# Substitutions in an antibody Fv against urease subunit beta

The target was urease subunit beta from Haemophilus influenzae.

Target sequence: MIPGEYQLAEGDILANVGRKTVKIEVTNSGDRPIQVGSHYHFFETNNALKFDRTLARGMRLNVPSGNAVRFEPGEVKSVELVAFGGNQIIYGFHNQIDGKL

Starting Fv, numbered sequentially along each chain: VH: QVQLVQSGAEVKKPGASVKVSCKAFGYTFTKDYIHWVRQAPGQGLEWVGWISPASGQTNYAQKFQGRVTMTRDTSISTAYMELSRLRSDDTAVYYCARKNFDTQALDIWGQGTMVTVSS VL: DIQMTQSPSSVSASVGDRVTIACRASESIGDDLNWYQQRPGKAPQLLIYAASNLQSGVPSRFSGSGSGTDFTLTINSLQPEDFATYYCQQVYTYPLTFGGGTKLEIK

Modelled complex:
Amino acid sequence: MIPGEYQLAEGDILANVGRKTVKIEVTNSGDRPIQVGSHYHFFETNNALKFDRTLARGMRLNVPSGNAVRFEPGEVKSVELVAFGGNQIIYGFHNQIDGKL
Amino acid sequence: QVQLVQSGAEVKKPGASVKVSCKAFGYTFTKDYIHWVRQAPGQGLEWVGWISPASGQTNYAQKFQGRVTMTRDTSISTAYMELSRLRSDDTAVYYCARKNFDTQALDIWGQGTMVTVSS
Amino acid sequence: DIQMTQSPSSVSASVGDRVTIACRASESIGDDLNWYQQRPGKAPQLLIYAASNLQSGVPSRFSGSGSGTDFTLTINSLQPEDFATYYCQQVYTYPLTFGGGTKLEIK
Repeated sequence: MIPGEYQLAEGDILANVGRKTVKIEVTNSGDRPIQVGSHYHFFETNNALKFDRTLARGMRLNVPSGNAVRFEPGEVKSVELVAFGGNQIIYGFHNQIDGKL
Repeated sequence: QVQLVQSGAEVKKPGASVKVSCKAFGYTFTKDYIHWVRQAPGQGLEWVGWISPASGQTNYAQKFQGRVTMTRDTSISTAYMELSRLRSDDTAVYYCARKNFDTQALDIWGQGTMVTVSS
Repeated sequence: DIQMTQSPSSVSASVGDRVTIACRASESIGDDLNWYQQRPGKAPQLLIYAASNLQSGVPSRFSGSGSGTDFTLTINSLQPEDFATYYCQQVYTYPLTFGGGTKLEIK
């Protein structure tokens, strides 16, 4: 568990029921498959993936932990994103936004 | 030629509604979101909201929530913004613009539609 | 919401001058900042995206710099067509917000 920038007291665990979700359309404009894991910060995905990145800040794929979504070359796929919850789900974070691992 | 062409100027009374159209040319209408931005006379730019032409999903600035409706018709590559219960301070030029997923910027703008609300 | 503050609100300059326009965000927005030019009676046009990338077809005398909260648009060797109003815009988070604009006038 990583204490984070959420407003939790150190050491507390809080379930975040009803976390923000959004559905987006993603196009793989590249010539190779791209796979994105469930914990990856979607904003930081490969630039060959074309979508509204403003919607993806602080968001990850809303799929079960350990799962991934694969985007085939030329594929357009609708995915659902969910906000990172609290202090406990910040993995795979890149240094492009405030929340770090 | 990539462009967005908007419907003509409108004069409305307070309490009425206005529906502005925005027709896309020269690109795949469903690939990028359409944003609406307004500019009151002599004032700056104010974001109203966006629509996904692919899904019809929308997002509105809080100020317009409950008064604005954005729709689209993909068969004619046209987006619409309807603003209801008009007030004199809704007098503005209303622009549609494409937010390009490559640049994440409003790279193509319509010519604007003047909406005048007066008693 | 992220507030965008531009300065100065207006500037007078001559053809050939170098002009800088500042834009400050109320919180860090990384490089998620765009610049637009609006000539009188016209729609805005994209100049710079992602703080420093020149849009296709925009003359090289325009440049952008900065990251985080402080950003600058620079116009080297002003031309007559550059007299317009300039807006910065953040695309870090919704709602999208614009600076108040900087009107560039001929001296």

However plausible they look, all structures and binding effects here were computed, not measured.

## VH F101Y

VH F101Y had a strongly unfavorable predicted effect on binding. In the starting design, VH Phe101 in CDR-H3 lay against Lys50, Phe51 and Asp52 in a target loop. With tyrosine there, the Fv could not be placed reliably on the target. Tyrosine adds only a hydroxyl, so the ring tip may have had no room or no partner for a polar group. The starting design remained the incumbent.

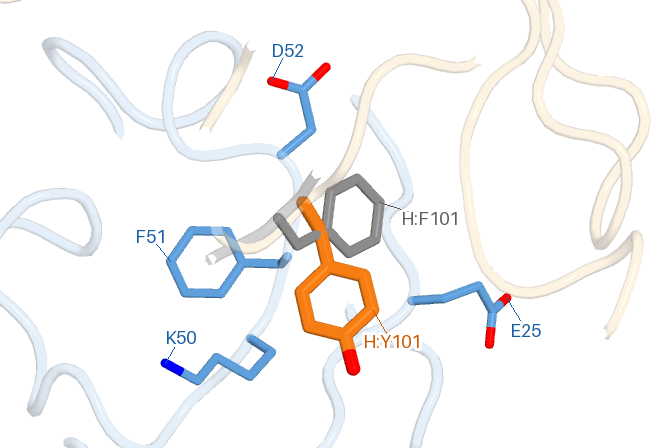
VH F101Y, with the old side chain in gray, the new one in orange, and target Glu25, Lys50, Phe51 and Asp52 in blue. Dashes in these pictures mark polar contacts in a single prediction; the text counts only contacts that most of the models share.

## VH I34L

Against the incumbent, the VH I34L design ranked about equally for predicted binding. Neither isomer made steady contact with the target from this CDR-H1 position. Elsewhere, VH Ser55 gained backbone hydrogen bonds to target Gly99 and Lys100, but these brought no evident advantage, and the substitution was not kept.

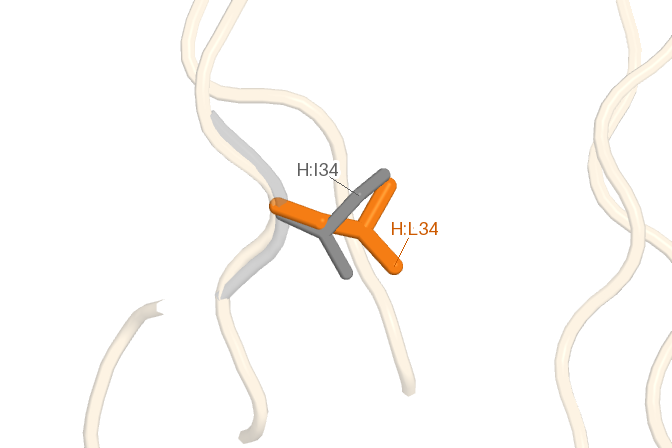
VH I34L, with the old binder overlaid on the new pose and no target residue near enough to draw.

## VH Q104Y

The modeled complex suggested that VH Q104Y greatly loosened binding. VH Gln104 in CDR-H3 had hydrogen-bonded to the backbone of target Phe51 and Arg53 while resting against that arginine. The tyrosine design had no trustworthy binding mode and was dropped. A slim amide can both donate and accept hydrogen bonds along a backbone, and a bulky phenol probably could not reproduce that geometry.

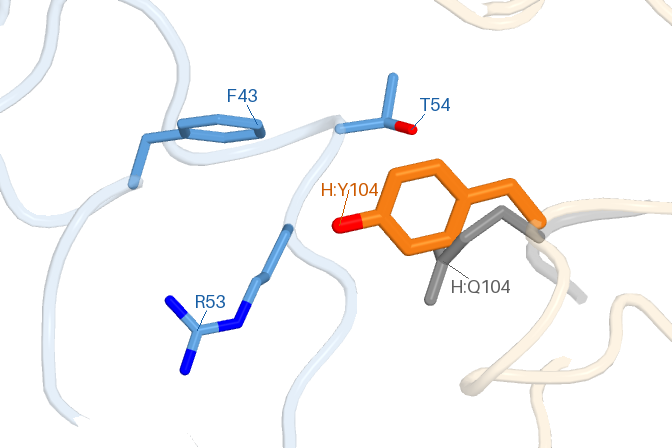
VH Q104Y near target Phe43, Arg53 and Thr54, with the old binder overlaid on the new pose.

## VH S52A, VL D32V and VL Q55E

When VH S52A, VL D32V and VL Q55E were introduced together, the predicted complex was about as tight as before. In CDR-H2, alanine removed the hydrogen bond from VH Ser52 to target Glu25. VH Tyr33 and Ser55 also lost their bonds to that glutamate, and VH Gln57 let go of the target Lys23 backbone.

In CDR-L1, the salt bridge from VL Asp32 to target Arg57 gave way to a valine that only grazed target Phe43, while VL Tyr92 gained a hydrogen bond to the same arginine. VL position 55 in CDR-L2 had no lasting contact either way. The contacts did not explain why so many losses cost so little. The incumbent stayed.

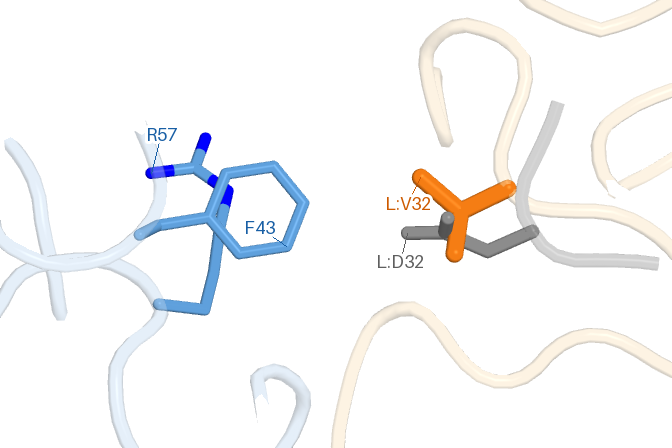
VL D32V with target Phe43 and Arg57.

## VH A54L, VH K99R and VL D32E

With VH A54L, VH K99R and VL D32E in this binder, predicted binding went up. VH Leu54 in CDR-H2 leaned on target Glu25, as the alanine had. VH Arg99 in CDR-H3 preserved the lysine's salt bridge to target Asp52 and hydrogen bond to target Thr54. VL Glu32 kept the salt bridge to target Arg57 and, being a methylene longer, also reached target Phe43.

Each substitution offered a larger side chain to an existing partner, which may have improved the fit, though this design alone could not assign the credit. All three were carried forward in the new incumbent.

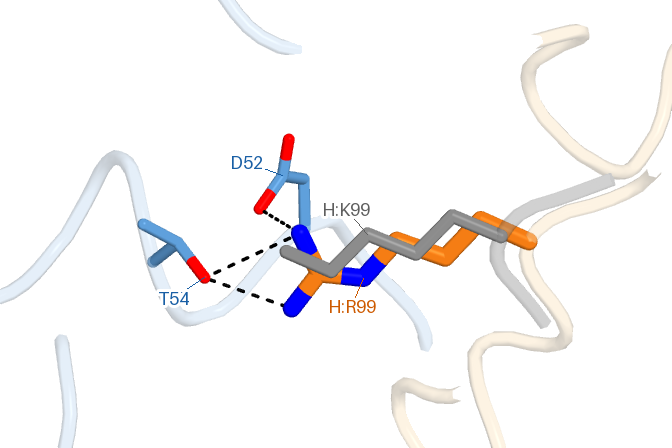
VH K99R with target Asp52 and Thr54.

## VH R99N

The computed effect of VH R99N was highly unfavorable for binding. VH Arg99 had engaged target Asp52 and Thr54, and no dependable complex emerged with asparagine. Although polar, asparagine is uncharged and much shorter, so it could not form the salt bridge and probably lacked the reach for either partner. Arginine stayed.

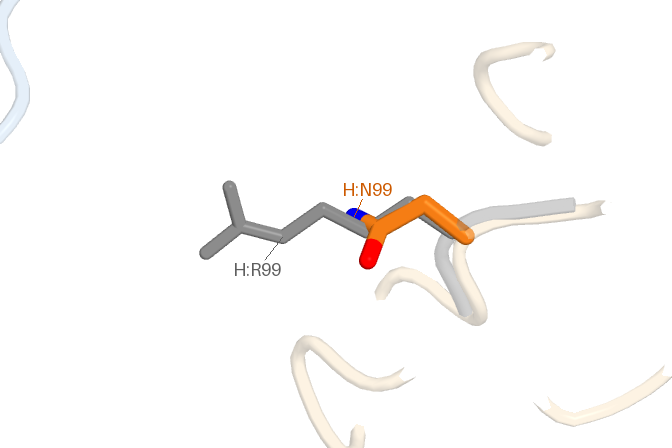
VH R99N, with the old binder superposed on the new pose and no target residue within drawing range.

## VL D31N

Compared with the incumbent, VL D31N ranked about level for predicted binding. Neither the acid nor the amide held a steady contact from this CDR-L1 position, so the charge apparently mattered little. The substitution was not adopted.

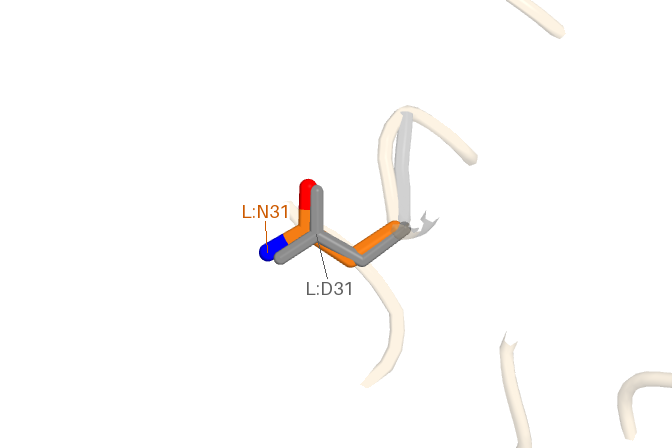
VL D31N, with no target residue close enough to show.

## VH R99A

Modeling suggested that VH R99A loosened binding severely. A methyl group could replace neither the salt bridge to target Asp52 nor the hydrogen bond to target Thr54, and the Fv's placement again became uncertain. Together with the asparagine result, this pointed to a need for a long, positive side chain. The incumbent stood.

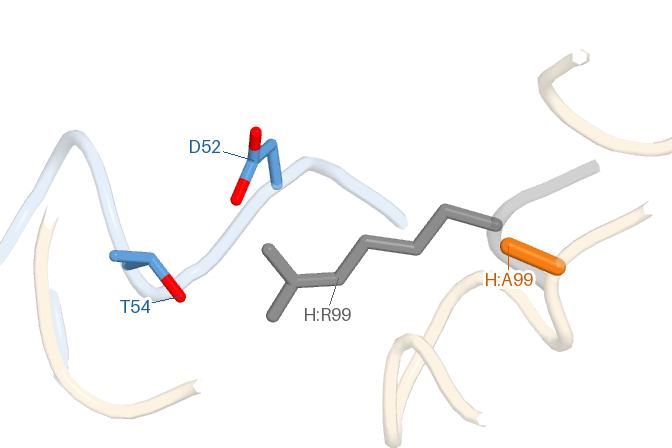
VH R99A with target Asp52 and Thr54.

## VH D102Q

When VH D102Q was introduced, the complex was predicted to be about equally tight. Glutamine still lay against target Lys50 from CDR-H3 but gave up the aspartate's salt bridge to it.

Other contacts shifted too. VH Trp50 moved from target Leu55 to target Phe93, VH Gln57 left the target Lys23 backbone for target Phe93 and Ile97, and VH Tyr33 lost its hydrogen bond to target Glu25. The salt bridge may have been dispensable, or the new packing may have offset its loss. Aspartate was retained.

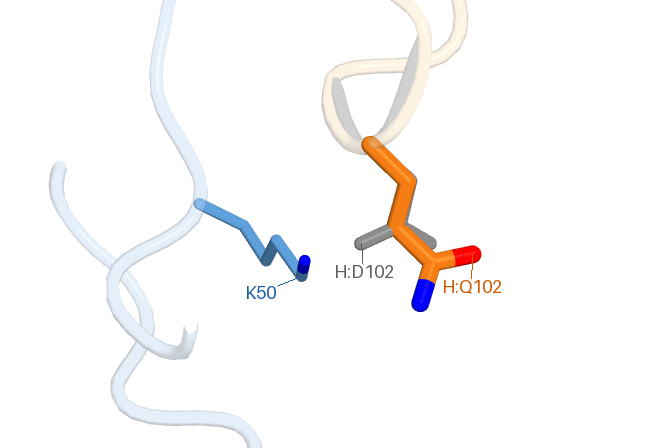
VH D102Q beside target Lys50, with the old binder overlaid on the new pose.

## VH T103V

Making VH T103V raised predicted binding. Neither residue touched the target steadily, so direct contacts did not explain the gain. Valine swaps threonine's hydroxyl for a methyl while keeping its branched shape, which might have helped CDR-H3 position the neighboring VH Asp102 and Gln104. This design became the incumbent.

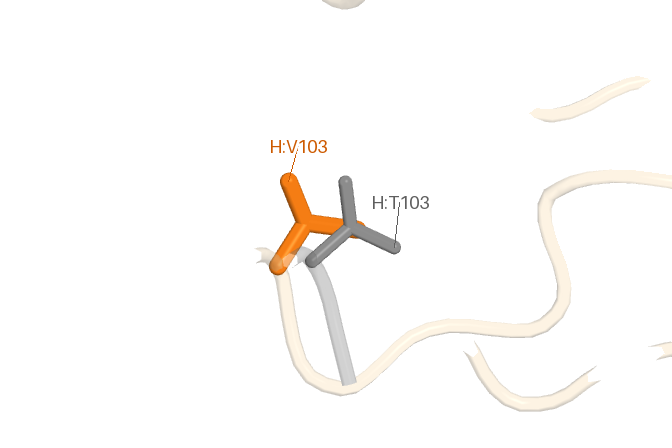
VH T103V, with no target residue near enough to draw.

## VH S52A

On its own, VH S52A was slightly unfavorable for predicted binding. The serine's hydrogen bond to target Glu25 dwindled to a glancing touch. Meanwhile, VH Tyr33 gained a hydrogen bond to that glutamate's backbone, the VH Ser55 backbone bonded to the same residue, and VH Leu54 met target Val76. These neighbors may have cushioned the loss of the hydroxyl, but serine was kept.

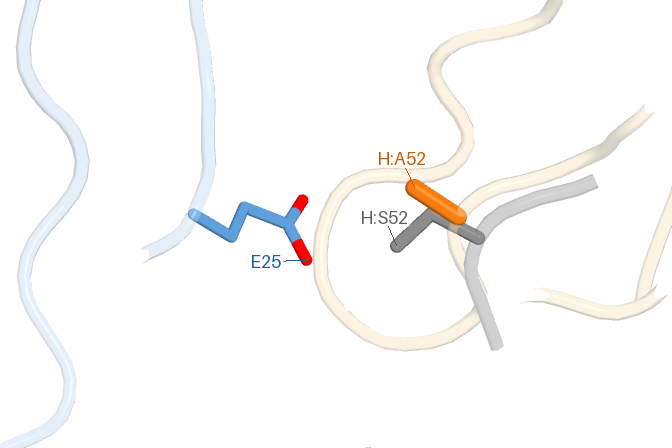
VH S52A with target Glu25.

## VH F101M

Benchmarked against the incumbent, VH F101M ranked about the same for computed binding. Methionine covered target Lys50, Phe51 and Asp52 just as phenylalanine had. Given the tyrosine result, the position seemed to need a nonpolar side chain that fitted, whether aromatic or not. Phenylalanine remained.

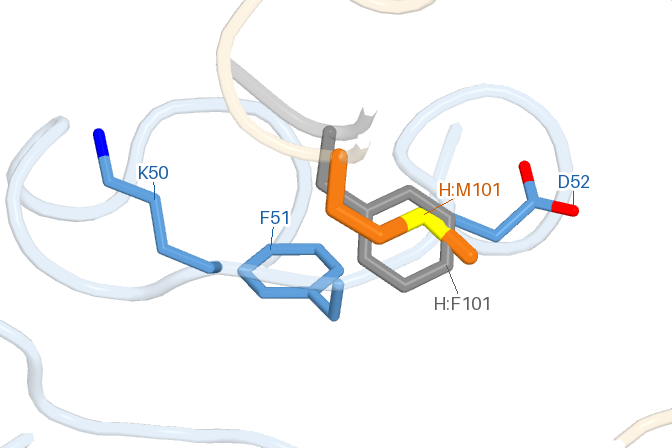
VH F101M with target Lys50, Phe51 and Asp52.

## VH D32L

The modeled complex suggested that VH D32L tightened binding slightly. This CDR-H1 position had no persistent target contact before or after, but VH Arg99 now also nestled against its salt-bridge partner, target Asp52. Removing a negative charge from the binder may have eased the approach to that acidic residue. The leucine was carried into the new incumbent.

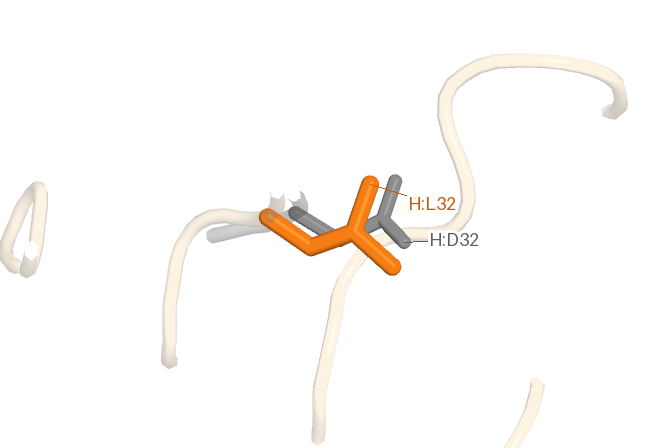
VH D32L, with no target residue within drawing range.

## VH R99H, VH F101W and VL Y94N

When VH R99H, VH F101W and VL Y94N were introduced, the predicted complex was far weaker. All three original residues had converged on target Asp52. VL Tyr94 in CDR-L3 had hydrogen-bonded to it and also lain across target Thr54 and Leu55.

No convincing bound arrangement remained. Histidine is shorter than arginine and mostly neutral, tryptophan is bulkier than phenylalanine, and asparagine lacks tyrosine's broad ring. Any of these could have contributed, and none was kept.

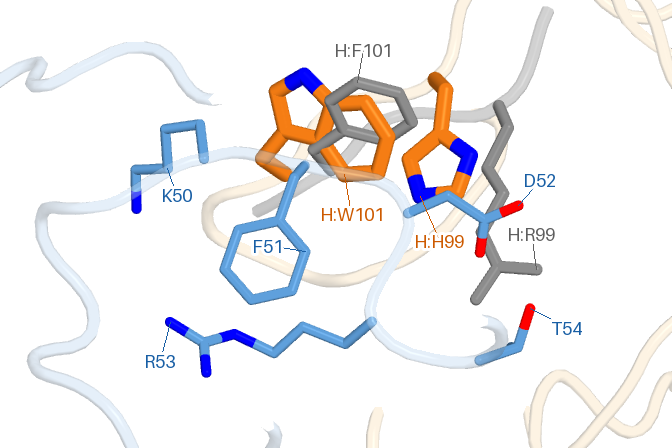
VH F101W and VH R99H with target Lys50, Phe51, Asp52, Arg53 and Thr54.

## VH R99K

With the reversion VH R99K, predicted binding went down. Lysine made the same kinds of contact with target Asp52 and Thr54, so the contacts alone did not account for the drop. Arginine's flat guanidinium may have bridged these partners with better geometry. This supported a role for VH K99R in the earlier combined gain, and arginine stayed.

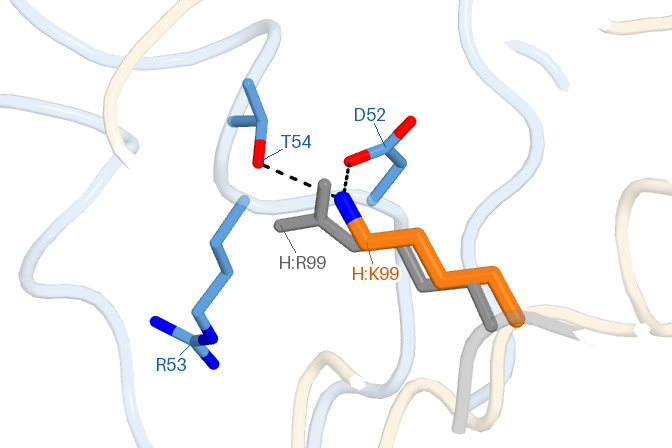
VH R99K with target Asp52, Arg53 and Thr54.

## VL E32D

The reversion VL E32D was roughly neutral for predicted binding. Aspartate held the salt bridge to target Arg57 but no longer reached target Phe43. Elsewhere, VH Ala61 and Lys63 met target Leu101, and VL Asp1 met target Lys100. Glutamate's extra reach seemed to matter little, although the new contacts could have masked a loss. The incumbent was unchanged.

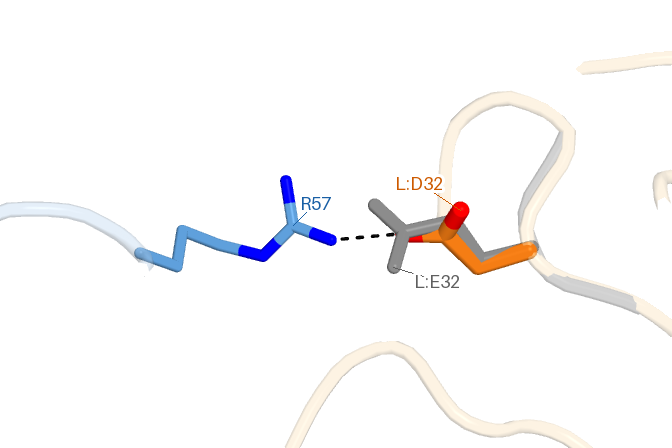
VL E32D beside target Arg57, with the old binder superposed on the new pose.

## The final design

The best design carried VH D32L, A54L, K99R and T103V together with VL D32E. It was predicted to bind far better than the start, and its interface was modeled with confidence.

Final sequence: VH: QVQLVQSGAEVKKPGASVKVSCKAFGYTFTKLYIHWVRQAPGQGLEWVGWISPLSGQTNYAQKFQGRVTMTRDTSISTAYMELSRLRSDDTAVYYCARRNFDVQALDIWGQGTMVTVSS VL: DIQMTQSPSSVSASVGDRVTIACRASESIGDELNWYQQRPGKAPQLLIYAASNLQSGVPSRFSGSGSGTDFTLTINSLQPEDFATYYCQQVYTYPLTFGGGTKLEIK

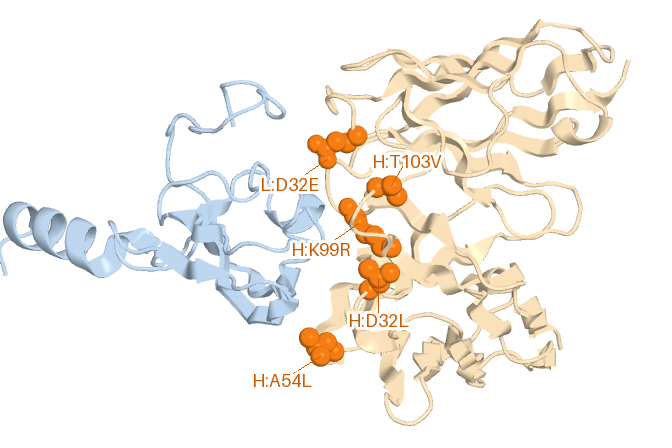
The whole final complex, with the target in pale blue, the binder in pale orange, and side chains that differ from the start as orange spheres.

## What this target wants from a binder

The predictions favored a close grip on the target stretch from Lys50 to Leu55. VH position 99 needed a long cation for target Asp52 and Thr54, with arginine ahead of lysine. VH position 101 suited nonpolar phenylalanine or methionine, and VH Gln104 supplied an amide for the target backbone. VL Tyr94 and VH Trp50 covered target Leu55, though neither was tested alone.

The edges looked more forgiving. The favored design offered target Glu25 the hydroxyls of VH Tyr33, Ser52 and Ser55. It also paired VH Asp102 with target Lys50 and an acid at VL position 32 with target Arg57, though neither salt bridge appeared essential. Outside the direct contacts, the predictions favored valine at VH position 103 and, slightly, leucine at VH position 32.

On the same predictions, the things to avoid were short, neutral residues at VH position 99, tyrosine at VH position 101 or 104, and the combination of VH R99H, VH F101W and VL Y94N.